Client: The target is an energy transducer TonB family protein from Pseudomonas, possibly just one domain of it. Its sequence is: MNRIFLGLMLGMSFLTGCTSFLTDSEKESQKNNFIDEFSRYFRSKLVYPPTLAALNIEGQATVLFTFDKQGVLTRCEVLGTGSPSDGFANLKRLFGQSVIDVCKIGGFPVAPLLMTGDEGFQAKKTFYFRMREPESGTSESSAPSDLVK

The starting design is a 70-residue minibinder: QPFDPDRPYVKMRGVYAYVDDDGNLVARSEDGREVRVEPLADNVWNVYVDGRLRYKVYRTASGKLKELDV

A model of the two together, with the target as the first chain:
Amino acid sequence: MNRIFLGLMLGMSFLTGCTSFLTDSEKESQKNNFIDEFSRYFRSKLVYPPTLAALNIEGQATVLFTFDKQGVLTRCEVLGTGSPSDGFANLKRLFGQSVIDVCKIGGFPVAPLLMTGDEGFQAKKTFYFRMREPESGTSESSAPSDLVK
Amino acid sequence: QPFDPDRPYVKMRGVYAYVDDDGNLVARSEDGREVRVEPLADNVWNVYVDGRLRYKVYRTASGKLKELDV
Repeated sequence: MNRIFLGLMLGMSFLTGCTSFLTDSEKESQKNNFIDEFSRYFRSKLVYPPTLAALNIEGQATVLFTFDKQGVLTRCEVLGTGSPSDGFANLKRLFGQSVIDVCKIGGFPVAPLLMTGDEGFQAKKTFYFRMREPESGTSESSAPSDLVK
Repeated sequence: QPFDPDRPYVKMRGVYAYVDDDGNLVARSEDGREVRVEPLADNVWNVYVDGRLRYKVYRTASGKLKELDV
């Protein structure tokens, strides 16, 4: 059965565009752009707890995000924390608190409606807290003046 | 803040950085890309390269800088 009626509706389209005209590739791109933007925003506010950083304690926190049908973040729940090191269990809860503190700031990007459906959605994400030393050989030496303007 | 190459600095993923006398992180990319430093908390900064968060910097009590990756 040929669905020629879809072609005829192009002549009656409203000037107010909506996501119903997006290809599968464009829909996937919108989802990926949101996930990327949300993650970058969240990481930009996330504070490595200073007490844990001072002790060189690494870890992670897993968060469940709840978005409503308008795509607005409405709830954050810490599902758990973990660490490759032993000990300091009470201090390591600060990884979870750091995540909750970001959620309280607000200002998150709004999810596209193609993700929300009629009831919204949930997403799970793990944030890793890792440390690195600066590249070797520069911390105390007089560096040559090889940087130019 | 203009970067002073005669100050002691460290290198973190292609970015040179030090803390100035006012307690601000000063940074410049090795390859001339735009670097923006944003205070996040006491002794913690975000470092953006070409508008994207690349890492965070923590200054220890002894004054050493550490790269934080979250």

Where does it sit on the target?

Consultant: All the structures and binding outcomes here come from computation, and none from measurement. The binder's sheet lies against a target helix end and loop, R43 to Y48. Its C-terminal stretch pairs with the target strand R130 to R132, its first strand runs beside target P134 and E135, and several side chains meet target L147.

Client: What does E67->Q do, in the binder's seventh strand?

Consultant: It is predicted to be helpful, and this variant becomes the parent, the design that further replacements build on. Glutamine gives up the salt bridge to target R132 but keeps the backbone pairing and side-chain contact. Meanwhile, binder Y9, K11 and R13 gain backbone hydrogen bonds to target T138, S136 and E135, respectively. That closer pairing may outweigh the lost charge attraction.

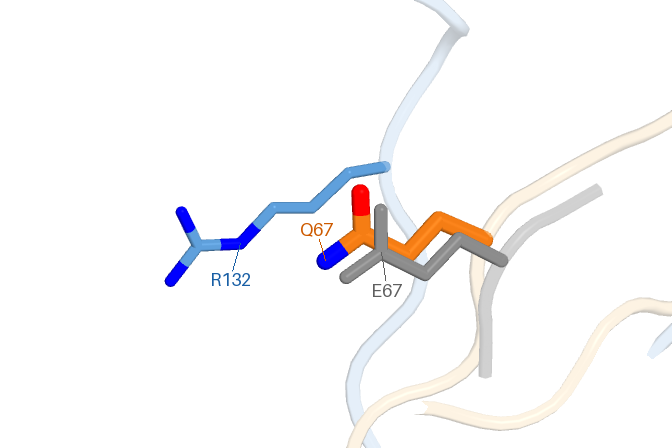
E67->Q beside target R132, with the old side chain gray, the new one orange and target residues blue. Here and below, any dashes link polar atoms that lie close in one sampled model; only those that persist from model to model count as bonds in the text.

Client: How about N46->L, in the fifth strand?

Consultant: That variant is predicted to bind much more weakly. Binder N46 hydrogen-bonds to the backbone of target S44, whereas leucine has no polar group and only grazes that residue. Binder L40, R52 and L53 also lose contact with target K45, R40 and R43. The amide probably helps seat the sheet against the helix end.

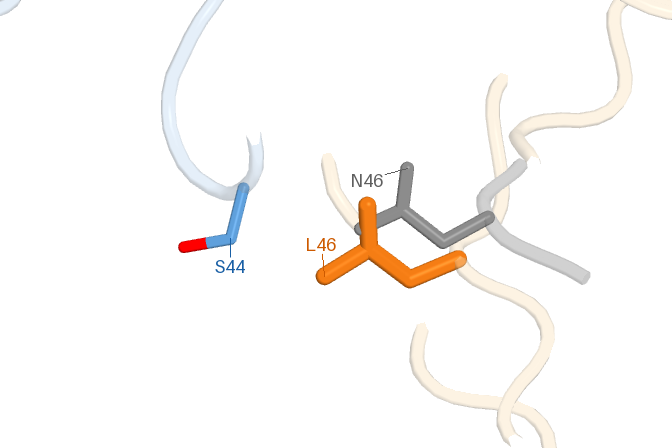
N46->L beside target S44.

Client: And Y9->H, in the loop before the first strand?

Consultant: It is predicted to be harmless but brings no gain, so the parent keeps tyrosine. Histidine preserves the backbone pairing with target T138 and adds another hydrogen bond there. Contact with target P144 goes, as does that between binder Y16 and target L147. These changes may simply cancel.

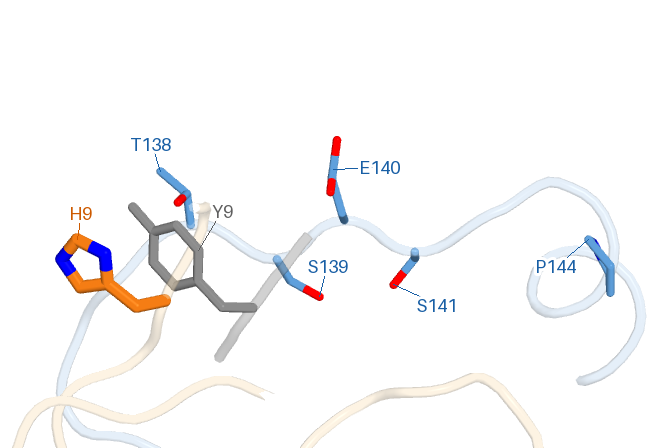
Y9->H with target T138, S139, E140, S141 and P144.

Client: What happens with Q67->D?

Consultant: Binding is predicted to weaken. Aspartate retains both the backbone pairing and the contact with target R132, so the local contacts don't explain it. Binder R13 does end up near target R132, and bringing those positive charges together could contribute.

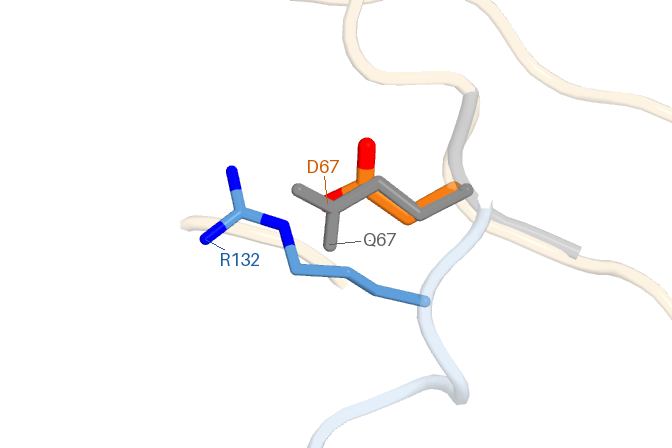
Q67->D beside target R132.

Client: What about its neighbour, L68->I?

Consultant: This variant is predicted to bind more tightly and becomes the parent, carrying Q67 along. Leucine touches target Y48 and M131, while isoleucine keeps only Y48. Binder A41 now meets target V47 and binder D69 rests against target R130, although other contacts go, including the hydrogen bond from binder K56 to target S44. Isoleucine branches close to the backbone and favors strands, so it may steady this segment while still reaching the aromatic ring.

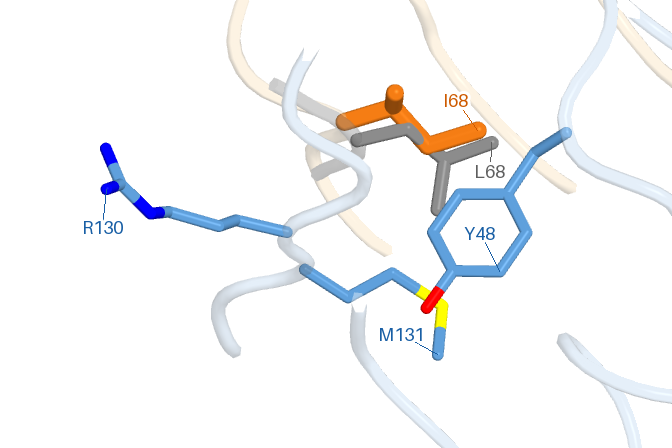
L68->I with target Y48, R130 and M131.

Client: How does K56->A fare, in the sixth strand?

Consultant: It is predicted to be very harmful. Binder K56 donates hydrogen bonds to the backbone of target R43 and L46, and alanine makes no lasting contact with the target. Backbone carbonyls are exposed at the end of a helix, making a natural site for lysine's positive tip, so the replacement probably removes an anchor.

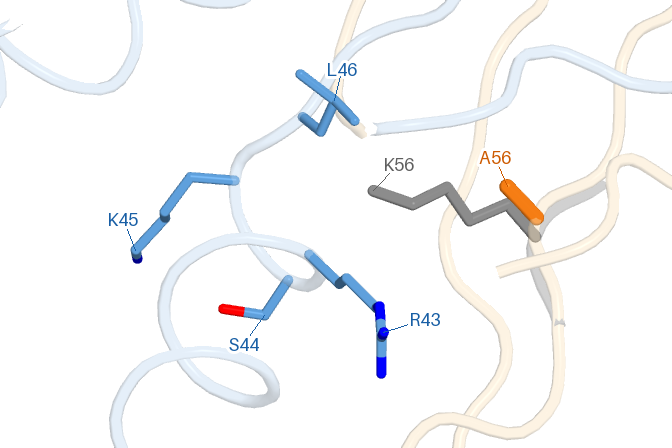
K56->A with target R43, S44, K45 and L46.

Client: What does I68->V do?

Consultant: The prediction is weaker binding. Valine still touches target Y48, but the contacts of binder A41 with target V47 and binder D69 with target R130 disappear, along with the pairing of binder Y9 with target T138. Some others form instead. Since valine also branches near the backbone, branching alone seems insufficient, and isoleucine's extra carbon may improve the fit.

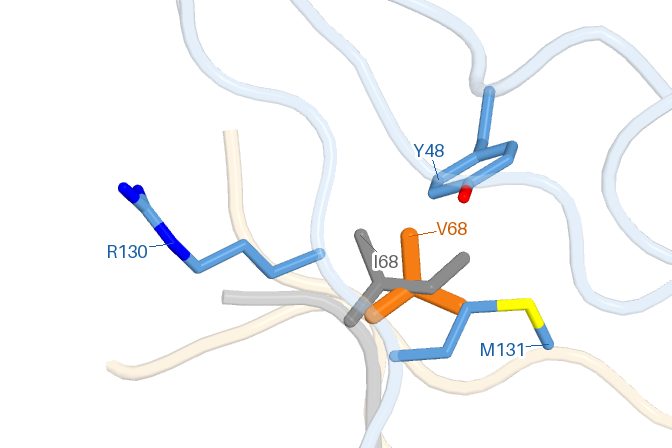
I68->V with target Y48, R130 and M131.

Client: And reversing a charge with K56->E?

Consultant: That variant is predicted to bind far more weakly. Glutamate forms a salt bridge with target R43, but cannot donate lysine's hydrogen bonds to the backbone of target R43 and L46. Together with the alanine result, this suggests that those backbone bonds are what matters here.

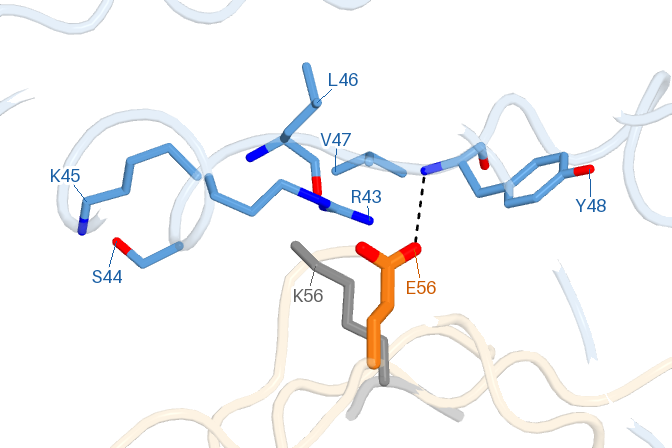
K56->E with target R43 through Y48.

Client: What about A41->F, in the fourth strand?

Consultant: It is predicted to be strongly harmful. Phenylalanine touches target V47 just as alanine does, but binder D69 no longer lies against target R130 and R132, even though new contacts form elsewhere. The bulky ring may shift how the binder sits against the target strand.

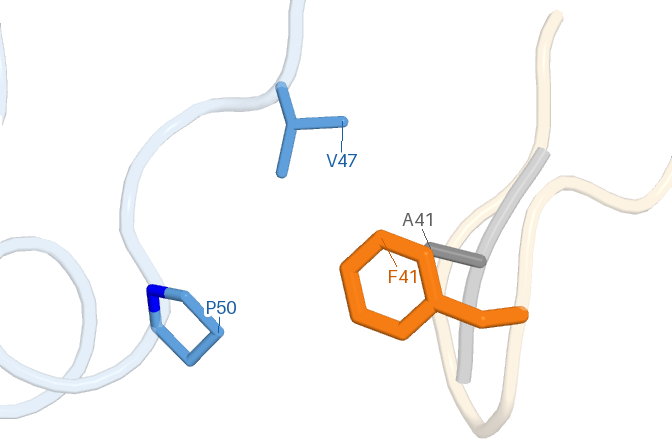
A41->F with target V47 and P50.

Client: And A41->S at the same spot?

Consultant: Serine is predicted to be harmful, though less so. It makes no stable contact with target V47, and neighbouring binder L40 loses its hold on target K45 and V47. This patch appears to suit a side chain that is both small and nonpolar, and the parent keeps alanine.

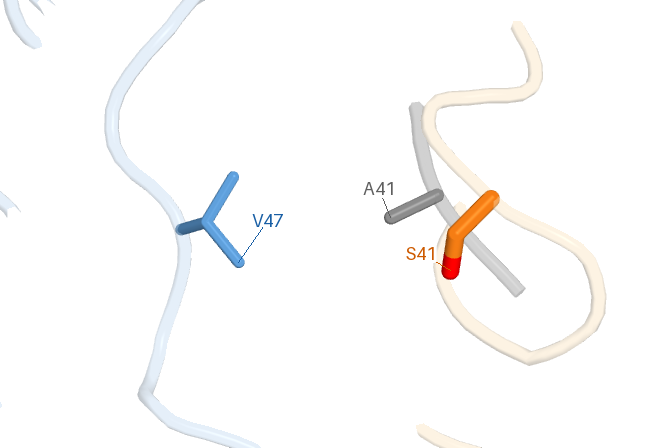
A41->S beside target V47.

Client: What does Q67->E do, now that isoleucine is next door?

Consultant: The variant is predicted to bind more weakly. The salt bridge to target R132 returns, but binder K11 and R13 lose their backbone hydrogen bonds to target S136 and E135. Binder R13 also sits near the like-charged target R132, as it does in each design with an acid at binder position 67. Neutral glutamine may help by avoiding that arrangement.

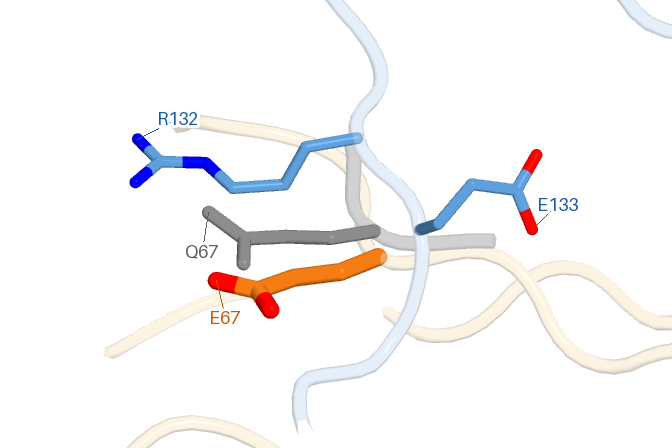
Q67->E with target R132 and E133.

Client: How does V10->F turn out, in the first strand?

Consultant: It is predicted to be harmful. Both side chains rest on target P134, and binder Y9 even gains contacts with target T138 and P144, while binder A41 parts from target V47. The contacts give no clear explanation, though a large ring may fit less neatly against the proline.

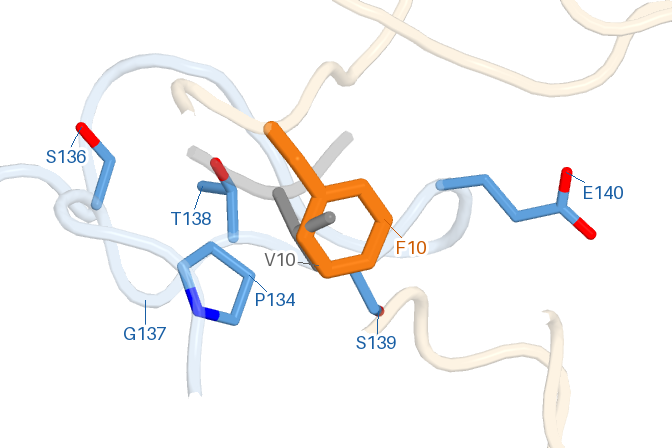
V10->F with target P134 and S136 through E140.

Client: What about K64->I, in the seventh strand?

Consultant: Weaker binding is predicted. Binder K64 has no persistent partner on the target, and isoleucine merely brushes target E133. Among several shifts elsewhere, binder A41 leaves target V47 and binder D69 loses its packing against target R130 and R132. A hydrophobic group may be a poorer neighbour for glutamate than lysine is, but the cause is uncertain.

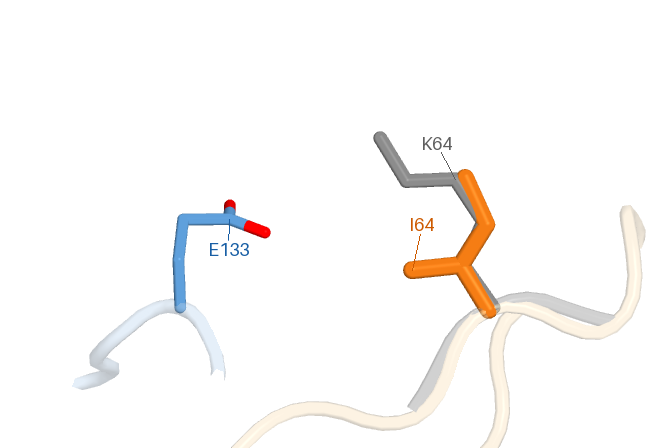
K64->I beside target E133.

Client: And D69->E, near the binder's C-terminus?

Consultant: That replacement is predicted to be harmful. Glutamate keeps the backbone pairing with target R130 and the salt bridge with target R132, but stops nestling against R130. Binder A41 also loses target V47. With the charge unchanged, aspartate's shorter reach seems to be the better fit.

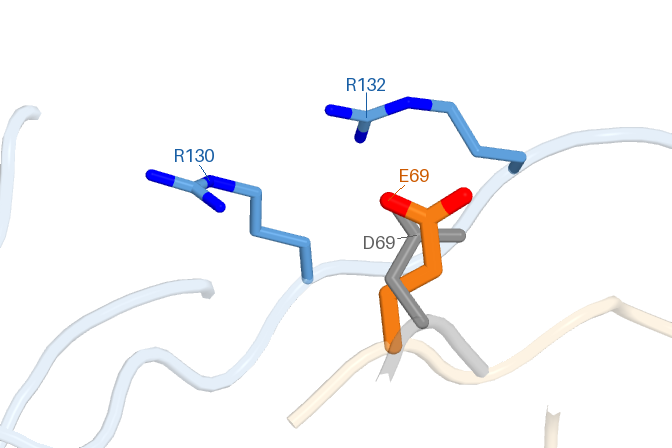
D69->E with target R130 and R132.

Client: What happens with K66->E, in the seventh strand?

Consultant: The variant is predicted to bind much more weakly. In the parent, binder K66 hydrogen-bonds to target N56 and forms a salt bridge with target E133. With glutamate, the binder cannot be placed reliably, so its contacts are unknown. Repulsion from target E133 is a plausible cause.

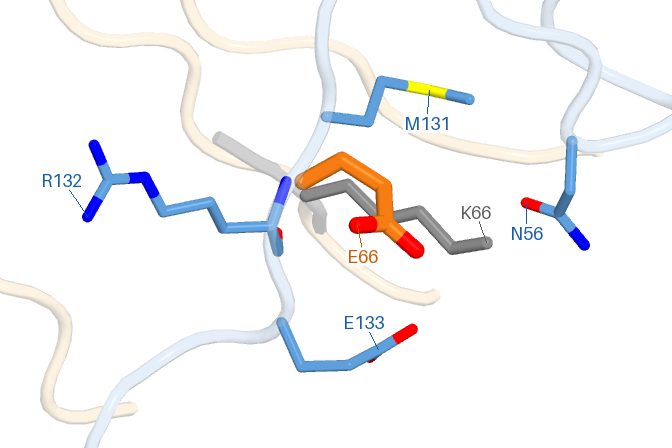
K66->E laid onto the parent's pose, with target N56, M131, R132 and E133.

Client: How about Y58->H, in the sixth strand?

Consultant: Histidine is predicted to be harmful here. It still touches target A53, but contacts shift around it: binder I68 and V70 gain target M131 and L46, while binder A41 and D69 lose packing against target V47, R130 and R132. The smaller, more polar ring may cover this nonpolar helix surface less well.

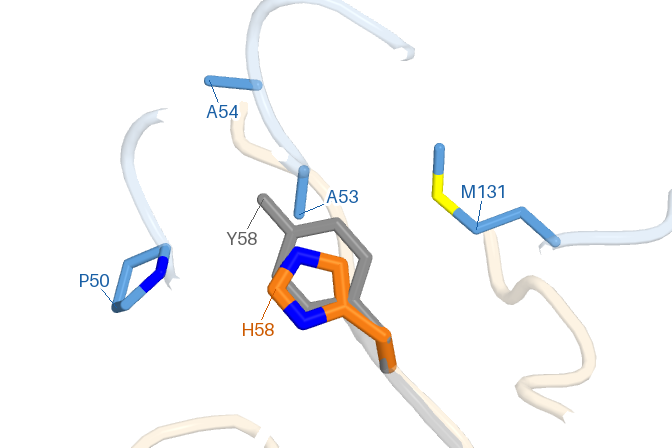
Y58->H with target P50, A53, A54 and M131.

Client: And V10->S?

Consultant: It is predicted to be severely harmful. Valine offers a nonpolar surface to target P134, whereas the serine variant yields no trustworthy arrangement of the complex. Serine is smaller, polar and less inclined to form strands, so it may undermine both that contact and the backbone pairing on either side.

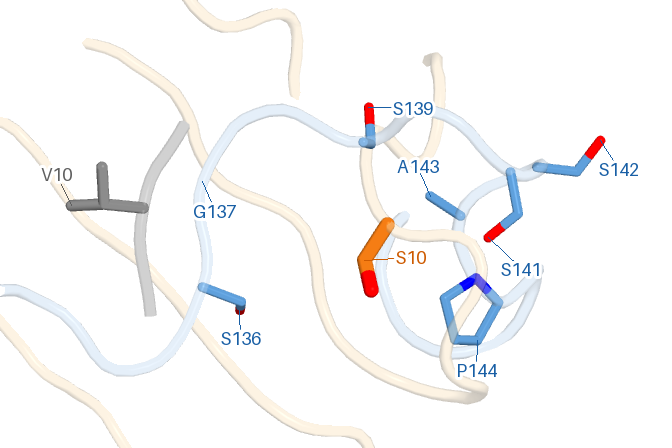
V10->S laid onto the parent's pose, with target S136, G137, S139 and S141 through P144.

Client: Which design comes out best overall?

Consultant: The one carrying E67->Q and L68->I, which is predicted to bind far more tightly than the start and has a confidently modelled interface. Its sequence is: QPFDPDRPYVKMRGVYAYVDDDGNLVARSEDGREVRVEPLADNVWNVYVDGRLRYKVYRTASGKLKQIDV

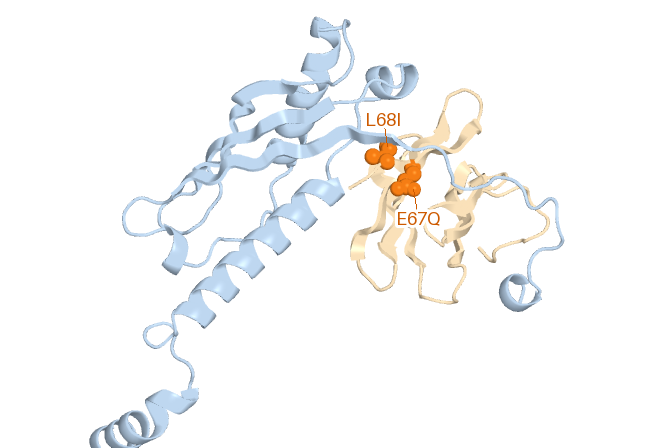
The whole final complex, with the target pale blue, the binder pale orange and the side chains from E67->Q and L68->I as orange spheres.

Client: So what does this target want from a binder?

Consultant: The predictions favor backbone pairing along two stretches: binder Q67 and D69 with target R132 and R130, and binder Y9 and K11 with the target loop from E135 to T138. Around these, they prefer neutral glutamine at binder position 67, isoleucine at 68 against target Y48, a short acid at 69, and compact, nonpolar valine at 10 against target P134. Binder position 9 accepts tyrosine or histidine.

They also favor hydrogen-bond donors, binder N46 and K56, facing the backbone at the target's helix end, and positive binder K66 beside target N56 and E133. Small binder A41 suits target V47, and binder Y58 suits target A53.

Above all, they disfavor stripping the donors from binder positions 46 and 56, an acid at 66, bulk at 41 and serine at 10. An added salt bridge is no guarantee either: at binder positions 56 and 67, it comes with lost hydrogen bonds and weaker predicted binding.